# A minibinder interface with the thioesterase YbgC

## The site and the starting binder

Exposed strand backbone needs hydrogen-bond partners, nonpolar side chains favor burial, and charged groups need water or a countercharge. All three lie close together at this site on the acyl-CoA thioester hydrolase YbgC from Bacillota, so a small binder had to reconcile them. All structures and binding effects described here were computed and are not experimental findings.

Target sequence: MFLKPYIRTAYYYETDQMAIIHHSNYIRWMEEARLDLLNQIGLNYRSIEQANLLIPVLSVSCNYQTLVHYDDTIVIETELEQFNGLRFTLSYKIYSKDRTILHATGSSSHCFLDKNFKPVRLKKDYPVIYQTLLELQNNSIQN

Starting 64-residue minibinder: GNNPKYRVMPPEVILEMMRRINEEGGYSEDDVEFYVEFFQDLLPDLEFSLEEIDGEYYIAVKER

The predicted pose of the binder on its target:
């Protein structure tokens, strides 16, 4: 499976009224990168909604290494770290445009619920989604 | 919008979800075994188990 990193510009409105990006926006950037990854693997927002599937957030973390300034271009590499059929965990690396500077790392974890907020038997009821995540995890391990 | 990826699920929400499943009732043994597995995975510091009372199945929880 071939996946592209998420690329965006850090904007002035994301600063702390100075040139420096406010730390809270890194969490939003990770969400954007997560949505982009899900879209690339066929789990886009519309498809999930049509399938009556919810993917809530269990946890998010971010570790800051170097500052980001407005008008910087950032590159976010997102990887599937773990998928056990009930939960999945993503890792994030936020780089400068040329990837020579690491700005931050992060992690997030997620589970699956139906529209009634009940646990979902992903393997049984969403076999294509289950298989896609399993293959994504297996390819990461082989590399 | 109504984006399901924005919802957070802290332990209090997860436990409330369990309580509502128990309140609703009427789940098969197989369904409750699955729910126990789910809650045990999400909240490893607690101990979840299947409990049968008068032919009905429930999720039990206690401190480890």
């Amino acid at each position: 499976m071939f996946l592209k990193p998420y690329i965006r510009t850090a904007y002035y409105y994301e600063t702390d009224q100075m040139a420096i990006i406010h730390h809270s926006n890194y969490i939003r950037w990770m969400e954007e990168a997560r949505l982009d990854l899900l879209n690339q693997i066929g789990l886009n927002y519309r498809s999930i909604e049509q399938a009556n599937l919810l993917i809530p957030v269990l946890s998010v973390s971010c570790n800051y290494q170097t500052l980001v300034h407005y008008d910087d271009t950032i590159v976010i590499e997102t990887e599937l770290e773990q998928f056990n059929g009930l939960r999945f965990t993503l890792s994030y690396k936020i780089y400068s445009k040329d990837r020579t500077i690491l700005h931050a790392t992060g992690s997030s974890s997620h589970c699956f619920l139906d529209k009634n907020f009940k646990p979902v038997r992903l393997k049984k009821d969403y076999p294509v989604i289950y298989q896609t995540l399993l293959e994504l995890q297996n390819n990461s391990i082989q590399n | 919008g109504n984006n399901p990826k924005y919802r957070v699920m802290p332990p209090e929400v997860i436990l409330e979800m369990m309580r509502r499943i128990n309140e609703e009732g009427g789940y098969s043994e197989d369904d409750v075994e699955f729910y126990v597995e789910f809650f045990q995975d999400l909240l490893p510091d607690l101990e979840f188990s299947l409990e049968e009372i008068d032919g009905e199945y429930y999720i039990a929880v206690k401190e480890r």

Initially, binder Arg7 and Met9 made backbone hydrogen bonds with target Val57. The binder's first helix lay against target Leu113, Phe117 and Lys118, while its second covered target Leu86, Cys111 and Pro119 through Arg121. Each step introduced several swaps into the current lead, the best design up to that point.

## The first strand and the second helix

Step 1. For the K5V/F38H variant, predicted binding was far worse, and the starting design was kept. In the binder's first strand, Lys5 had touched target Leu35, whereas valine met Ile55. In its second helix, Phe38 had covered target Cys111 and Pro119; histidine kept Pro119 but exchanged Cys111 for Leu86. A smaller, more polar ring may have suited this nonpolar patch poorly, although neither swap was tested alone.

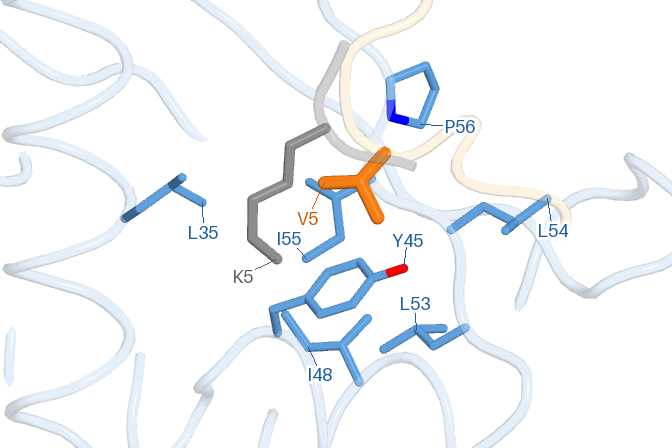
K5V near target Leu35 and Ile55, with the old side chain in gray, the new one in orange and target residues in blue. Throughout, dashed lines are the polar contacts of just the one model drawn; the discussion ignores those that don't recur across predictions.

Step 2. The Y35F/E37R form was predicted to grip the target about as tightly as the current lead and was not adopted. In the second helix, binder residue 35 still rested on target Pro119 without its hydroxyl. Binder residue 37 left target Leu86 and brought a positive charge near Arg121, while binder Met17 gained target Pro119. Any repulsion was apparently minor or offset.

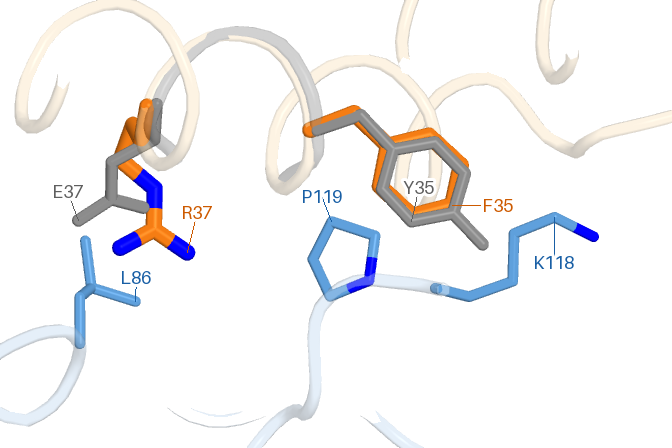
Y35F and E37R with target Leu86, Lys118 and Pro119.

Step 3. P4E/D41E was flagged by the prediction as probably tighter, and it became the current lead. Binder residue 4, in the first strand, moved from target Leu54 to Phe117, and binder Asn3 lost its packing against target Tyr45. In the second helix, binder Glu41 preserved aspartate's hydrogen bond to target Asn84 and its contacts with Leu86 and Arg87, but a backbone hydrogen bond replaced the salt bridge to Arg87. The longer acid may have fitted this polar rim better, though either swap could have supplied the gain.

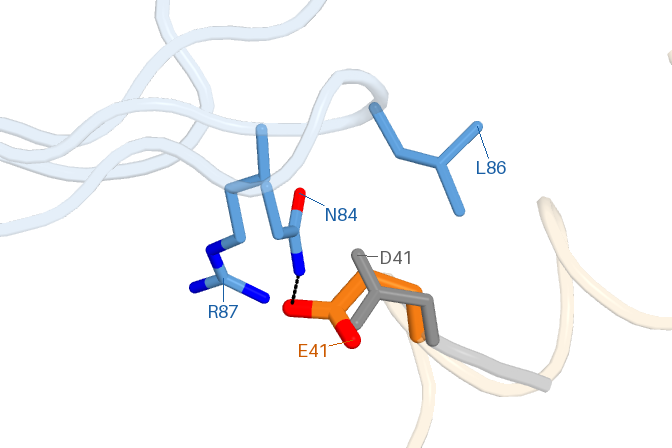
D41E with target Asn84, Leu86 and Arg87.

Step 4. With K5S/M17R/L42F/L46A in place, modelled engagement of the target was far worse, and the swaps were discarded. Binder residue 5, which now lay against target Tyr45, only grazed Ile55 as serine. In the first helix, binder Arg17 met target Phe117 instead of Leu113, bringing charge to a nonpolar surface. In the second, binder Phe42 added target Leu86 and Arg87 to leucine's partners, while neighboring Glu41 stopped packing against that arginine, possibly through crowding. Binder residue 46, in the second strand, made no persistent contact in either form.

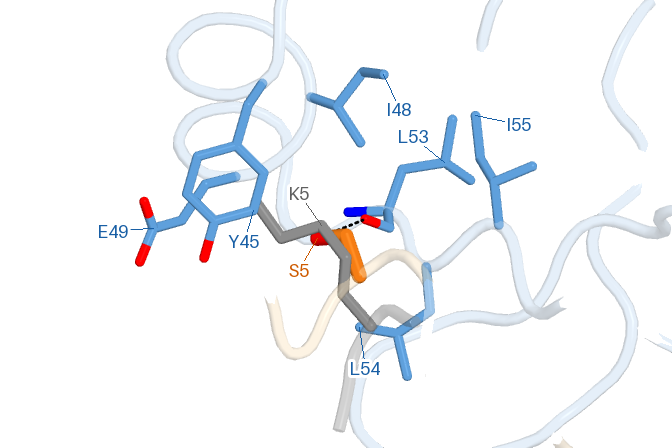
K5S near target Tyr45 and Ile55.

Step 5. For the K5H/E37M variant, computed binding was essentially unchanged, and the current lead stayed. Binder His5 gave up target Tyr45 without finding a stable partner, and binder Met37 only brushed target Leu86, where glutamate had rested. Binder Met17 gained target Pro119. The two original side chains therefore seemed to contribute little.

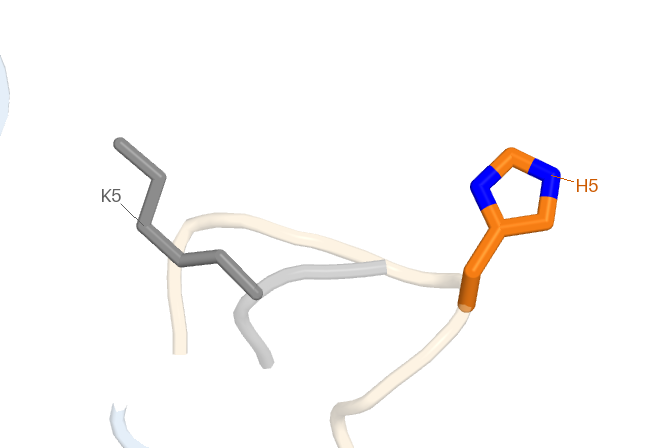
K5H, with the old binder overlaid on the new pose and no target residue near enough to draw.

Step 6. The Y6F/L42F form was expected to hold the target less tightly and was set aside. Without its hydroxyl, binder strand residue 6 moved from target Tyr45 to Leu35 and Ile55. Binder Phe42 again spread beyond target Leu58 and Cys111 onto Leu86 and Arg87. Binder Met9 and Met17 also gained contacts, while Ile21 lost target Lys118. These mostly expanded contacts did not readily explain the decline.

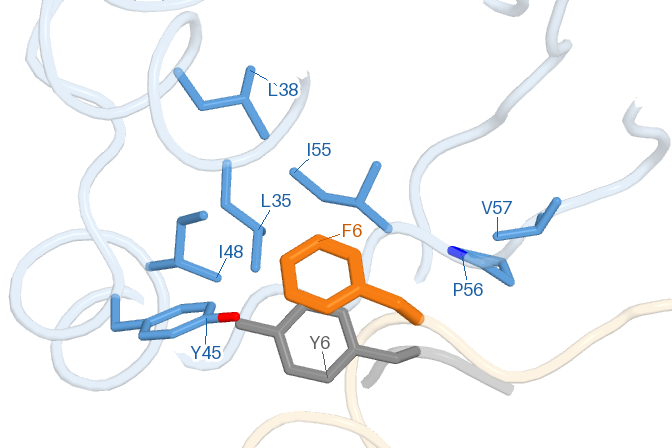
Y6F with target Leu35, Tyr45 and Ile55.

## The helical face opposite target Leu86 and Pro119

Step 7. F34I/E41W was predicted to be much looser than the current lead and was dropped. Binder Phe34 had spanned target Leu86, Pro119, Val120 and Arg121, and binder Glu41 had hydrogen-bonded to target Asn84 and Arg87. The variant could not be placed reliably, leaving its contacts unknown. Removing a broad ring and replacing an acid with a bulky indole could each have unsettled the second helix.

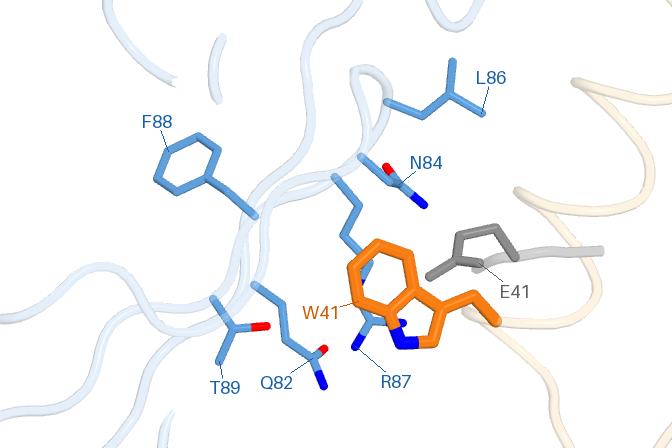
E41W with target Asn84, Leu86 and Arg87.

Step 8. With E4Q/F38I in place, the target was predicted to be engaged less well, so neither swap was kept. Binder residue 4 shifted from target Phe117 to Leu54. Binder Phe38 had reached target Cys111, Leu113 and Pro119, but isoleucine met only Leu86 and Pro119. Binder Met9 also lost target Cys111. Poorer coverage of this patch plausibly outweighed a new salt bridge between binder Asp30 and target Arg121.

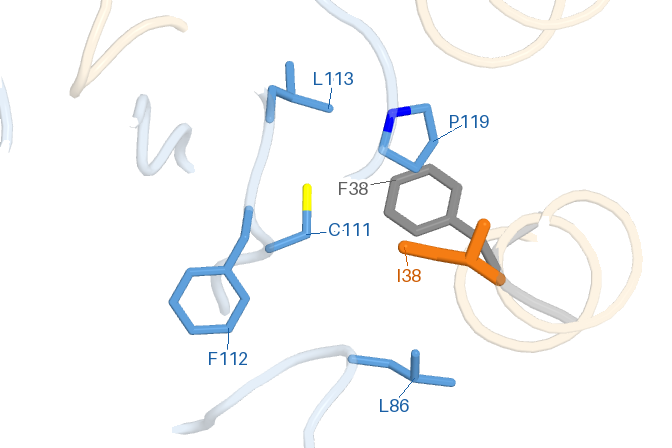
F38I with target Leu86, Cys111, Leu113 and Pro119.

Step 9. For the K5L/F34N variant, the modelled interface bound worse, and the current lead was retained. The small, polar binder Asn34 merely skimmed target Leu86, giving up the ring's contacts with Pro119 through Arg121. The pose also changed, and binder residue 5 moved from target Tyr45 to Ser61. Backbone bonds to target Val57 gave way to pairing of binder Tyr6 with target Val60 and binder Val8 with target Leu58. The new pairing apparently did not make up for what was lost.

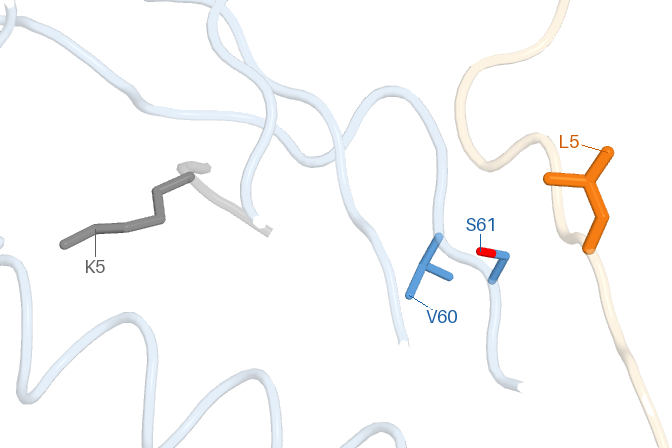
K5L with target Val60 and Ser61, the old binder overlaid on the new pose.

Step 10. The E4Q/M17R/D31N/F34Y form was computed to grip far less tightly and was rejected. Previously, binder Glu4 had touched target Phe117, binder Met17 had covered target Leu113, and binder Asp31 had formed a salt bridge with target Arg121, beside the binder's Phe34 ring. No dependable arrangement emerged for the variant. Neutralizing that bridge and adding polarity at nonpolar contacts were possible causes that could not be separated.

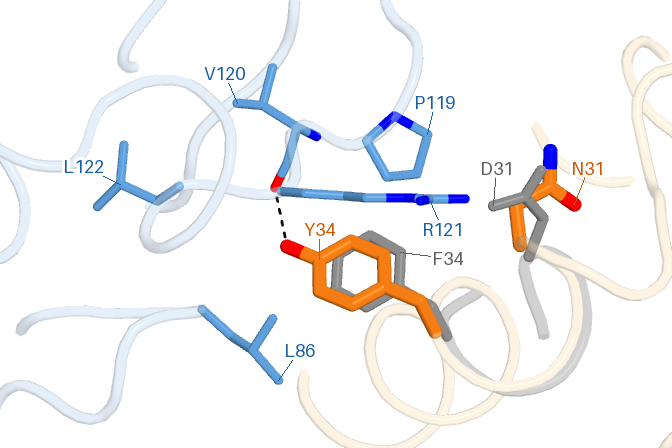
F34Y and D31N with target Leu86, Pro119, Val120 and Arg121.

## The nonpolar patch and its charged rim

Step 11. N3D/E24M was probably indistinguishable from the current lead in predicted binding and was not carried forward. Binder residue 3 lost its marginal contact with target Tyr45. In the first helix, binder Met24 replaced a salt bridge to target Lys118 with a glancing touch. Binder Met17 gained target Phe117, and binder Ile21 moved from target Lys118 to Pro119. The bridge may have been worth little, or the added packing may have compensated.

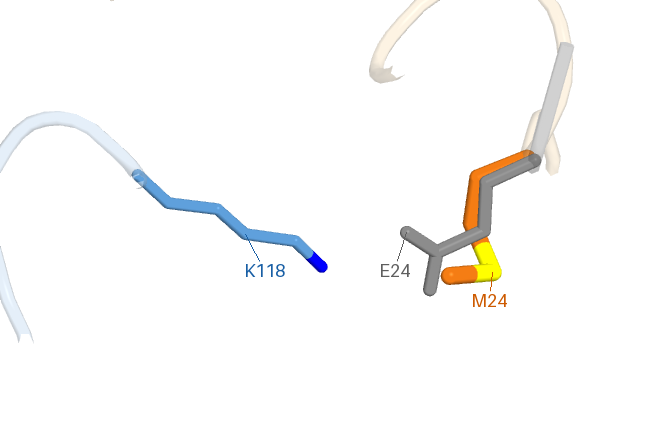
E24M with target Lys118.

Step 12. With E4R/F34W in place, predicted engagement was worse, and the current lead stood. Binder Trp34 retained target Leu86, Val120 and Arg121 but lost Pro119, suggesting that the larger ring fitted less well. In a shifted pose, binder Arg4 left target Phe117 for His23 and Tyr64 and paired with the Cys62 backbone. Binder Asn2 paired with target Tyr64, while the backbone bonds to target Val57 disappeared.

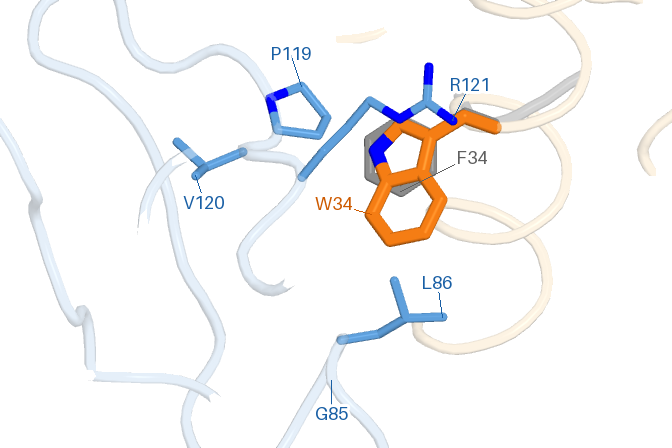
F34W with target Leu86, Pro119, Val120 and Arg121.

Step 13. For the M9L/M17I variant, predicted binding improved, making it the current lead. In the loop after the first strand, binder Leu9 kept methionine's contact with target Pro56 and its backbone bond to Val57, but exchanged Cys111 for Leu58. Binder Ile17 covered target Phe117 as well as Leu113, and binder Ile21 moved from target Lys118 to Pro119. Branched side chains, less flexible than methionine, may have fitted this nonpolar surface at lower entropic cost, although the swaps were only assessed together.

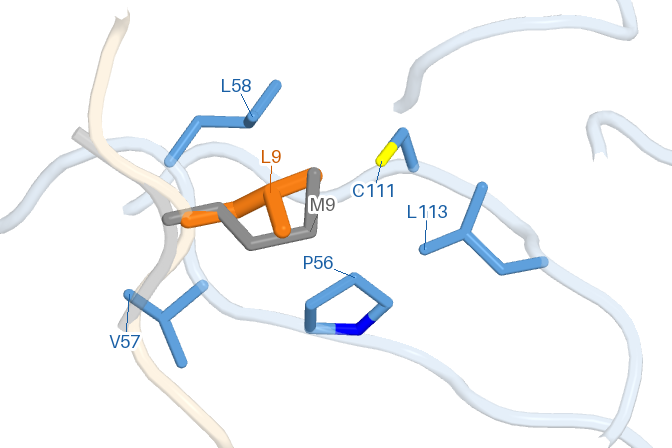
M9L with target Pro56, Val57, Leu58, Cys111 and Leu113.

Step 14. The R7I/F34L form was modelled as gripping less tightly and was not kept. Binder strand residue 7 retained its backbone bond to target Val57 but lost Phe117. Binder Leu34 still met target Pro119 through Arg121 but no longer reached Leu86. New contacts from binder Glu4 and Tyr6 apparently failed to offset the reduced reach of both side chains.

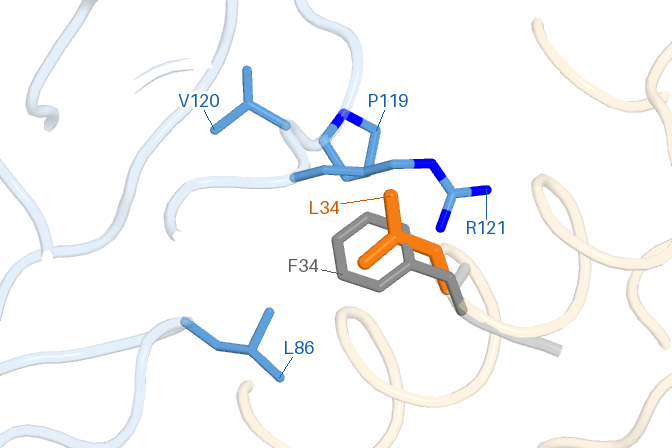
F34L with target Leu86, Pro119, Val120 and Arg121.

Step 15. I17E/F38L was flagged by the prediction as probably far looser and was discarded. Binder Ile17 had lain on target Leu113 and Phe117, and binder Phe38 on target Cys111, Leu113 and Pro119. The variant's position was too uncertain to assign contacts. Introducing a carboxylate and removing a ring may together have undermined burial of the same hydrophobic patch.

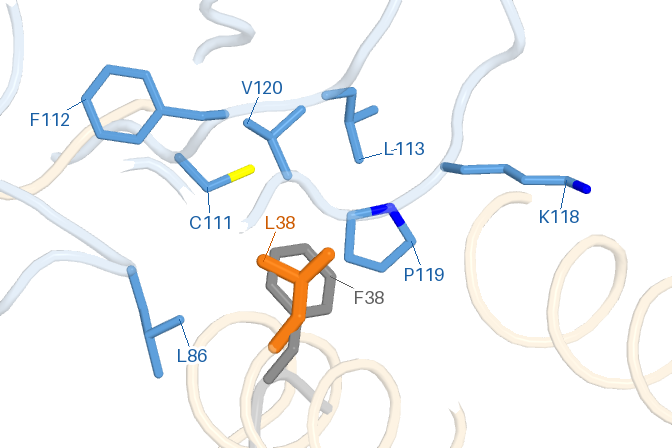
F38L with target Cys111, Leu113 and Pro119, the variant overlaid on the earlier design's pose.

## The strand edge and neighboring helices

Step 16. With Y6I/R7E/E24D/Y27F in place, the target was predicted to be engaged better, and this variant became the current lead. The pose shifted along the target strand. Binder Tyr6 had scarcely reached target Pro56, whereas isoleucine rested on Val60 and paired with its backbone. Binder residue 7 left target Val57 and Phe117, only grazing Leu58 and Ser59 as glutamate, and binder Leu9 lost target Val57 and Leu113. In exchange, binder Asn2 and Glu4 made backbone bonds with target Tyr64 and Cys62, respectively.

At target Lys118, binder Asp24 preserved the salt bridge, while binder loop residue Phe27 replaced a hydrogen bond with nonpolar contact. Isoleucine's preference for strands may have supported the new alignment, but no swap was isolated. Similar shifts had accompanied losses in steps 9 and 12, where binder Phe34 was also replaced.

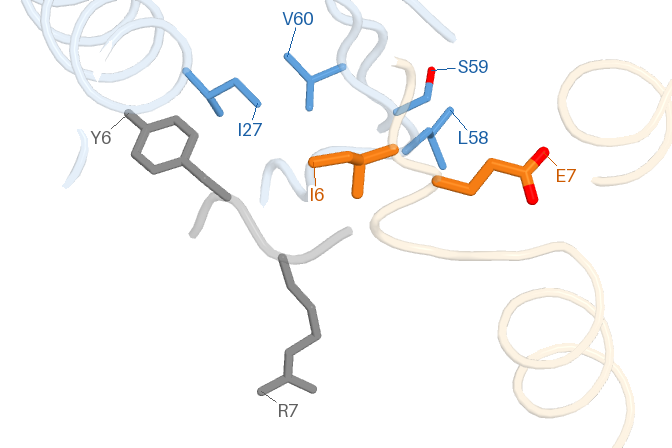
Y6I and R7E with target Leu58, Ser59 and Val60, the old binder overlaid on the new pose.

Step 17. For the N2H/L42F variant, computed binding was worse, and the current lead was retained. Near the amino terminus, binder His2 kept asparagine's backbone bond with target Tyr64. Binder Phe42 again added target Leu86 and Arg87 to Leu58 and Cys111, while binder Leu9 lost target Pro56. Every variant containing L42F had fared worse, suggesting excess bulk there, although it was never tested alone.

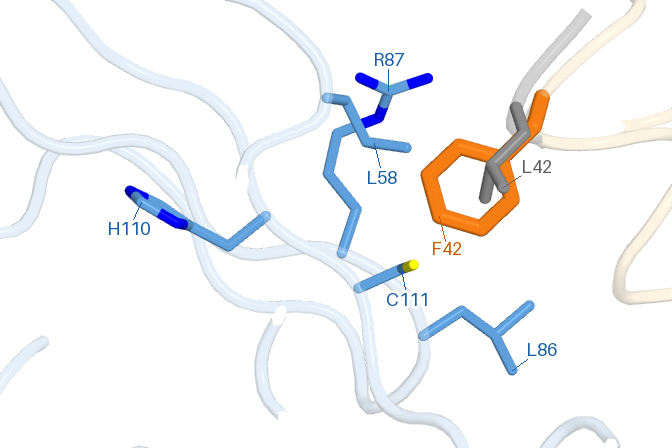
L42F with target Leu58, Leu86, Arg87 and Cys111.

## The interface as a whole

The best design came from step 16 and carried P4E, Y6I, R7E, M9L, M17I, E24D, Y27F and D41E. It was predicted to bind far better than the starting design, with a confidently modelled interface.

Final sequence: GNNEKIEVLPPEVILEIMRRINEDGGFSEDDVEFYVEFFQELLPDLEFSLEEIDGEYYIAVKER

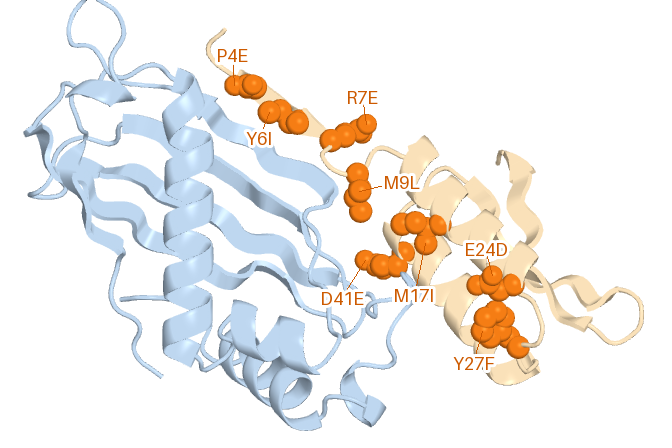
The final complex, with the target in pale blue, the binder in pale orange and side chains that differ from the start as orange spheres.

The predictions favored a binder whose residues 2 through 9 paired with the backbone of target Tyr64, Cys62, Val60 and Leu58, with binder Ile6 covering target Val60 and binder Glu4 hydrogen-bonding to target Tyr64. Beside this strand, they favored a nonpolar center on the binder: phenylalanine at 34 and 38 around target Pro119, leucine at 9 and 42 against target Leu58, and isoleucine at 17 against target Phe117. Binder acids at 24, 31 and 41 complemented the rim formed by target Lys118, Arg121, Asn84 and Arg87.

Binder positions 3, 5, 24, 35 and 37 each tolerated at least one substitution before the strand realigned. Because swaps always came in groups, what to avoid remained an inference. The predictions consistently disfavored variants that replaced binder Phe34 or Phe38, placed a charge at 17 or enlarged Leu42 to phenylalanine.